# A nanobody against a putative repressor of catechol dioxygenase

The target is a putative transcriptional repressor of catechol dioxygenase from the Terrabacteria group.

Target sequence: MAATDPTPTRSSLLYELLGKRWTALIIRQLVDGPKRFRELLIAMPNINDKVLAQRLKELQQHQILTRQVFAEVPVRVEYSLTERGEDLKPVIAAIDAWNARWDPDGA

Starting nanobody, numbered sequentially along the chain: QVQLQESGGGLVQPGGSLRLSCAASGSITSSSVVGWYRQAPGKQREPVAISAFGDVTYYAEPVKGRFTISRDNAQNKVYLQMNSLKPEDTAVYYCWLRGPFSRRGSWGQGTQVTVSS

Modelled complex:
Amino acid sequence: MAATDPTPTRSSLLYELLGKRWTALIIRQLVDGPKRFRELLIAMPNINDKVLAQRLKELQQHQILTRQVFAEVPVRVEYSLTERGEDLKPVIAAIDAWNARWDPDGA
Amino acid sequence: QVQLQESGGGLVQPGGSLRLSCAASGSITSSSVVGWYRQAPGKQREPVAISAFGDVTYYAEPVKGRFTISRDNAQNKVYLQMNSLKPEDTAVYYCWLRGPFSRRGSWGQGTQVTVSS
């Protein structure tokens, strides 16, 4: 019998992350600095709370962003890019430039 | 809805220069994407120069080295410096902007640039 159930050949981490809906847009929203969950939700009106939370958790697990809690009333929670996430800015900018060149009307 | 108004077009001799300006009614941030497009008579509108954050830019091949896109986010303005102008650059030039909250880009009204002897 063959060994354990073979894992399919996987793309590199970045191809897998950017292949998921919303991931690039979340990173894009953090380009200008930290954002709260609600700010991210409002910026992407077609995403629901559960999906946004799932994407943020995944990006945090891969150390692309960090979640920081500030002791205030009410508690303030912010998401921001890590050093690894900051290194993705040129990738996101290239996507933006491509979309502007080839899809300026936002199809 | 951001509104855009171009200015600085006109008639110029070959080899001359023009600086186009575009005033935006809303905020331009570092994550905004800005661009200039042109449409010559009987042709489709085509991208000329595009600026995204992080100094990522695109220039159409015929304008590389002659045109420079820039922006002043504090003043909500986008510019196109056009040097060494050629008759082939004759077109209506349109400013374009897509902000971080917009699904679609906004177009300006256009400004005529005519390069002729």

All structures and binding outcomes here are computed predictions, not laboratory measurements.

## The CDR2 face

Round 1 introduces G54A. Of the starting design and this variant, the better predicted binder is the variant. The binder's Gly54 makes no lasting contact, whereas alanine rests against the target's Lys89 and Pro90. Its methyl group probably adds a little nonpolar contact along this helix, and G54A is carried forward.

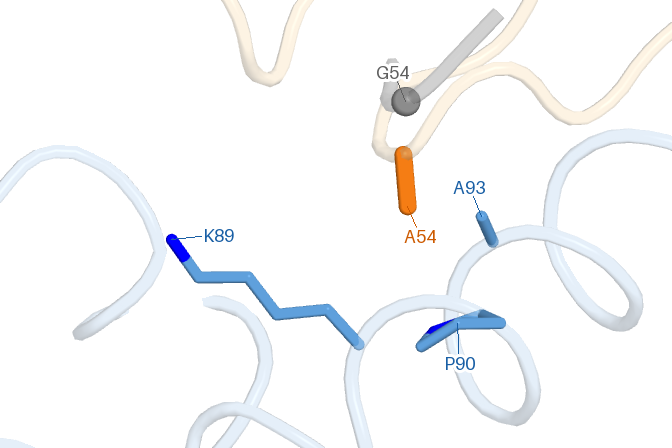
G54A beside target Lys89, Pro90 and Ala93, with the old side chain gray, the new one orange and target residues blue. These views use one predicted model apiece and draw its polar contacts as dashes; the discussion ignores those that don't recur across predictions.

Round 2 combines V33Y, I50Y and A52Y. With these in place, predicted binding is far weaker than for the best design so far. The original side chains lie against the target's Ala93, Asp96, Ala97, Ala100 and Arg101, but the variant cannot be placed reliably. Three aromatic rings may be too bulky for this alanine-rich surface.

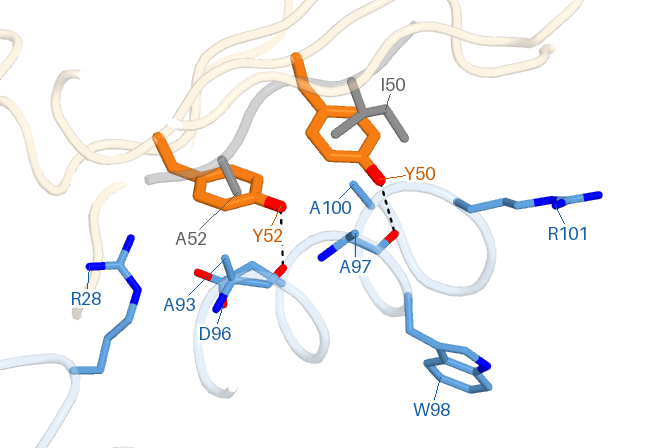
I50Y and A52Y near target Ala93, Asp96, Ala97, Ala100 and Arg101.

## CDR1 and the surrounding loops

Round 3 makes S31N, Y58L and R98Y. Taken together, they appear to disfavor binding strongly in the prediction. The binder's residue 31 leaves target Val31 and Asp32 for Arg28, and its residue 58 moves from target Arg101 to Ala97. Replacing the binder's Arg98 removes a positive charge near target Arg28, but any benefit seems outweighed as the binder shifts position.

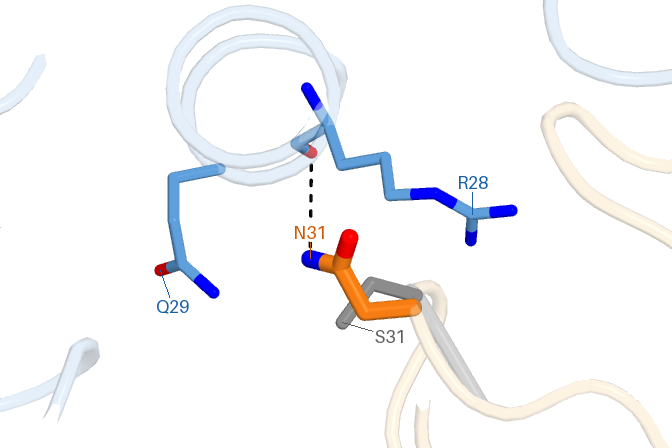
S31N near target Arg28 and Gln29, with the old binder laid onto the new pose.

Round 4 brings S31K, V56M and G105Y. With these, the binder is predicted to underperform the best design so far. The new lysine forms a salt bridge with target Asp32, but also approaches the like-charged Lys35, and the binder's Thr29 and Ser30 lose their hydrogen bonds to Asp32. Methionine extends contact to target Ala94, while tyrosine gives up the glycine's backbone bond to target Pro104. A new salt bridge does not guarantee a net gain.

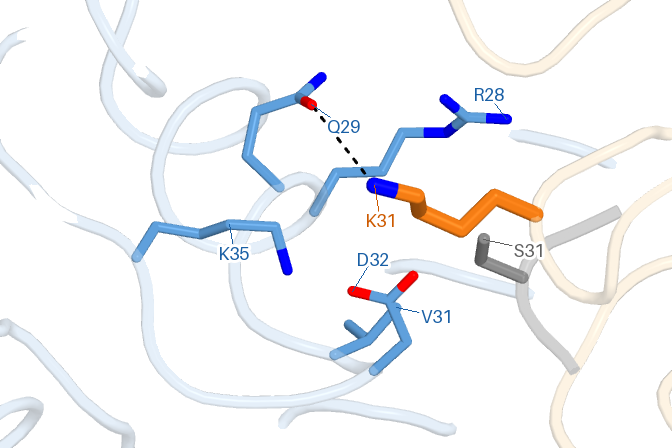
S31K among target Arg28, Gln29, Val31, Asp32 and Lys35.

Round 5 tries S31T, V33T and Y58W. When introduced into this binder, they improve predicted binding. The binder's Thr31 keeps contact with target Val31 and trades hydrogen bonds to Asp32 for a backbone bond to Arg28. Its Thr33 only grazes target Asp96 and Ala100. Tryptophan, like the tyrosine before it, lies against target Arg101, and its broader ring may suit the arginine better. No single substitution can take the credit, and all three are kept.

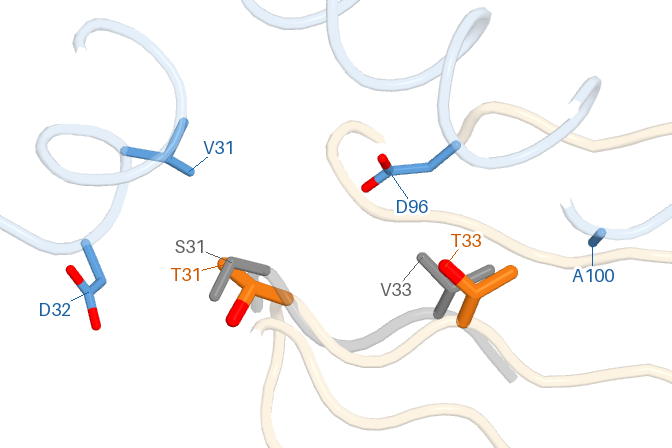
S31T and V33T with target Val31, Asp32, Asp96 and Ala100.

## The CDR3 loop

Round 6 tests S102A. The sequence containing it is predicted to bind about as tightly as the best design so far. Neither side chain makes lasting contact with the target, which probably explains the indifference. Serine stays.

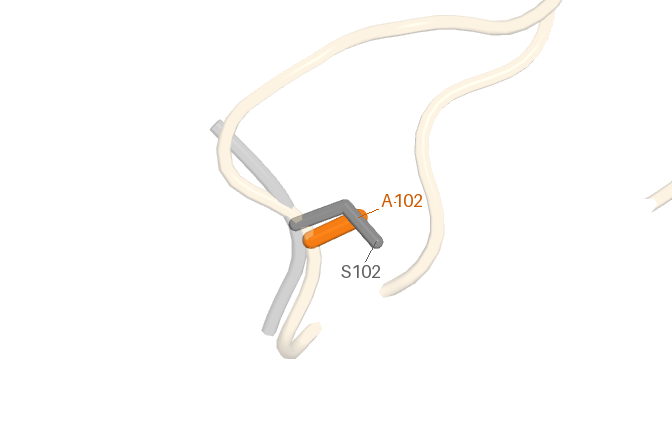
S102A, with no target residue close enough to be drawn.

Round 7 makes W96V, P100Y and F101Y. Between the best design so far and this variant, the prediction favors the former. The binder's Trp96 covers target Ala100 and Pro104 and hydrogen-bonds to the Pro104 backbone, and valine does none of this. The tyrosines reach target Arg28 and Leu25, but CDR3 loses several links to the target's C-terminal tail. Removing the large ring is a plausible cause, though it is not tested alone.

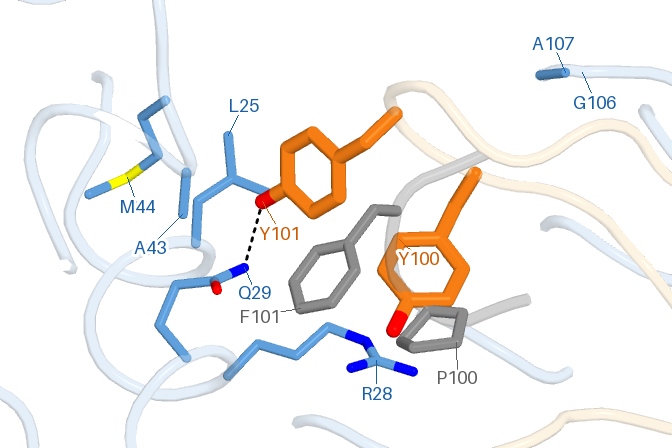
F101Y and P100Y near target Leu25, Arg28 and Gln29.

## Across the three loops

Round 8 combines T31I, W58Y and R98Y. With these in place, computed binding is weaker than for the best design so far. Isoleucine keeps threonine's contacts and adds target Asp32, and Tyr58 still meets target Arg101. The clearer change is at binder position 98, where arginine touches target Asn99 and bonds to the Asp103 backbone, while tyrosine merely brushes Arg28. Other CDR3 contacts with the tail also disappear, suggesting a loosened loop.

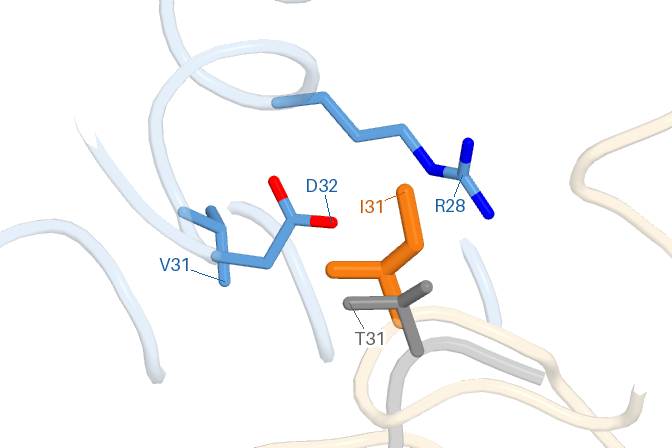
T31I beside target Arg28, Val31 and Asp32.

Round 9 introduces T33N, F53V and R98Y. As a set, they are predicted to disfavor binding strongly. The binder's Phe53 spans target Val31, Lys89, Ile92 and Ala93. Valine no longer reaches Lys89, and neighboring binder residues lose contact with Val31, Pro90 and Ala97. The new Asn33 bonds to target Arg28, and Tyr98 to Ala107, but these gains apparently cannot replace the lost nonpolar fit.

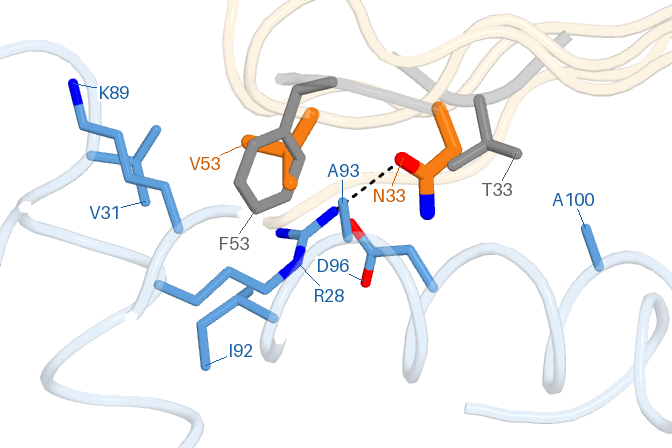
F53V and T33N with target Arg28, Val31, Lys89, Ile92, Ala93 and Asp96.

Round 10 brings S30Y, D55G and F101N. With these, the binder is predicted to outperform the best design so far. Tyrosine lightly touches target Val31, Asp32 and Lys89, where serine had no lasting contact. Binder position 55 stays clear of the target, and asparagine meets target Gln29 more faintly than phenylalanine did. These contacts do not explain the gain, although glycine might ease the CDR2 turn. All three are carried forward.

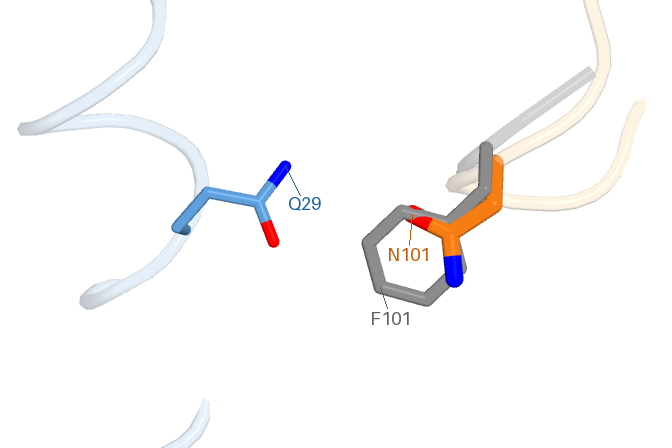
F101N beside target Gln29.

## The target's C-terminal tail

Round 11 tests G105N. Introduced into this binder, it has essentially no effect on predicted binding. Glycine bonds to the backbone of target Pro104, and asparagine bonds to both Pro104 and Gly106, but the binder's Arg104 loses contact with target Asp105. The exchange seems even, and glycine stays.

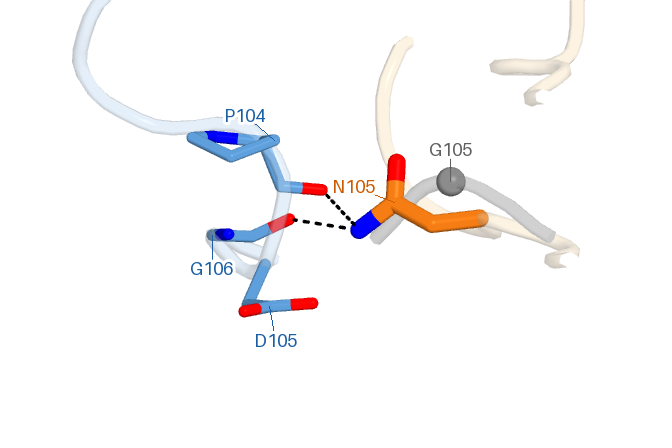
G105N with target Pro104, Asp105 and Gly106.

Round 12 makes W58N, R98T and R104H. The sequence containing them is predicted to bind more loosely than the best design so far. Asparagine offers target Arg101 a hydrogen bond in place of a broad ring, and threonine loses the arginine's contact with target Asn99. Histidine preserves the contact with target Asp105, so the first two substitutions are the likelier causes.

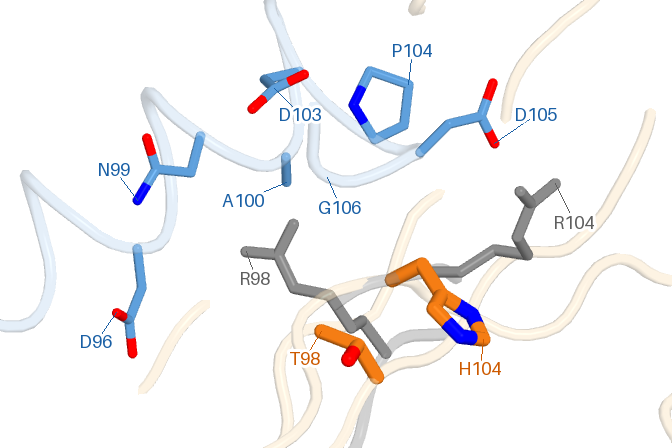
R104H and R98T near target Asn99, Asp103, Pro104 and Asp105.

## The helical surface and its rim

Round 13 tries Y30R, A52S and P100R. Of this variant and the best design so far, the variant is the poorer predicted binder. The binder's Arg30 loses tyrosine's light contacts, while Ser52 adds a bond to the backbone of target Ala93. Its Arg100 retains proline's backbone bond to target Arg28 and forms a salt bridge with Asp32, but sits close to Lys35. As in round 4, that nearby positive charge may offset the pairing.

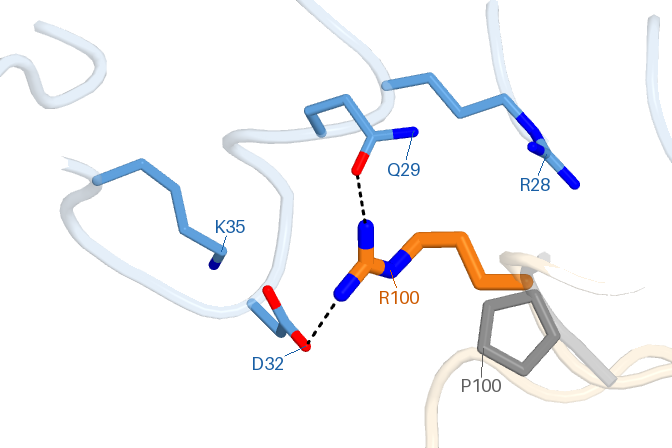
P100R among target Arg28, Gln29, Asp32 and Lys35.

Round 14 combines I50L, A52P and A54Q. With these in place, predicted binding is far weaker than for the best design so far. Leucine trades target Ala97 for Arg101, proline picks up Ala97, and glutamine keeps Lys89 but loses Pro90. The binder's unchanged Val56 also loses target Pro90 and Ala93, suggesting that CDR2 no longer sits flush against the helix.

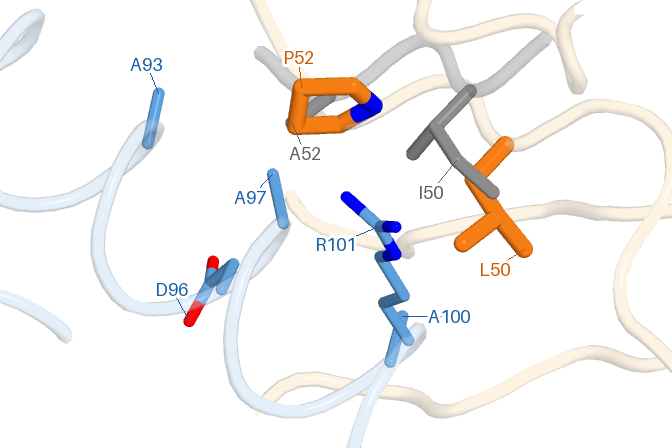
I50L and A52P against target Ala93, Asp96, Ala97, Ala100 and Arg101.

Round 15 tests R104H. Taken on its own, it appears binding-neutral in the prediction. Both side chains rest against target Asp105, so arginine's charge seems dispensable here. This supports attributing the loss in round 12 to the other substitutions. Arginine stays.

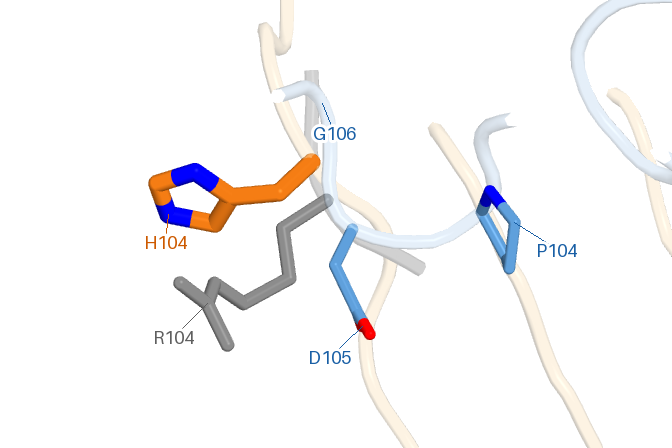
R104H with target Pro104, Asp105 and Gly106.

Round 16 makes Y30H, W58F and R104W. With these, the binder is predicted to fall behind the best design so far. Histidine touches only target Asp32, and phenylalanine offers target Arg101 a smaller ring. Unlike arginine or histidine, tryptophan at binder position 104 loses target Asp105, and the adjacent glycine loses its backbone bond to target Pro104. A weaker hold on the tail may contribute.

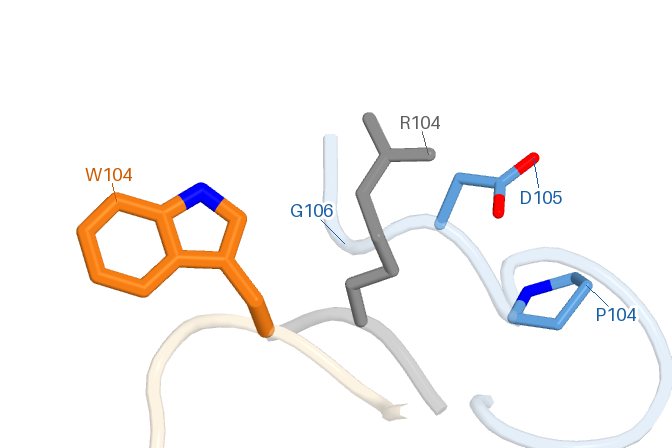
R104W near target Pro104, Asp105 and Gly106.

## What this target asks of a binder

The best design overall comes from round 10 and carries S30Y, S31T, V33T, G54A, D55G, Y58W and F101N. It is predicted to bind far better than the start, with a confidently modelled interface.

Final sequence: QVQLQESGGGLVQPGGSLRLSCAASGSITYTSTVGWYRQAPGKQREPVAISAFAGVTWYAEPVKGRFTISRDNAQNKVYLQMNSLKPEDTAVYYCWLRGPNSRRGSWGQGTQVTVSS

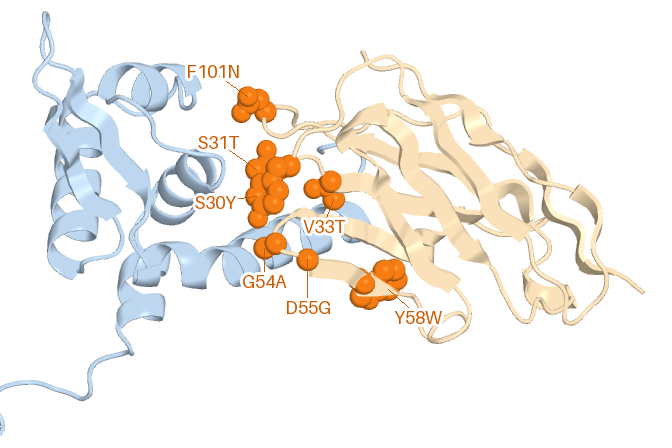
The final complex, with the target pale blue, the binder pale orange and side chains that differ from the start as orange spheres.

The predictions favor a close, largely nonpolar fit to the target's helix from Lys89 to Arg101. The binder's Ile50, Ala52, Ala54 and Val56 supply compact side chains, Phe53 reaches across to target Val31, and Trp58 lays a broad ring against Arg101. Of the retained substitutions, only G54A shows a predicted benefit in isolation.

Toward the tail, the predictions favor keeping the binder's Trp96 and Trp107 against target Pro104, Tyr37 bonded to the Ala100 backbone, and CDR3's backbone-directed hydrogen bonds. Every variant replacing the binder's Arg98 fares worse, though always with other substitutions present. Binder positions 102, 104 and 105 tolerate alanine, histidine and asparagine, respectively.

The predictions argue against crowding the helix with several aromatic rings, shrinking the binder's large contact residues, or reaching for target Asp32 with a positive charge that also lands beside Lys35.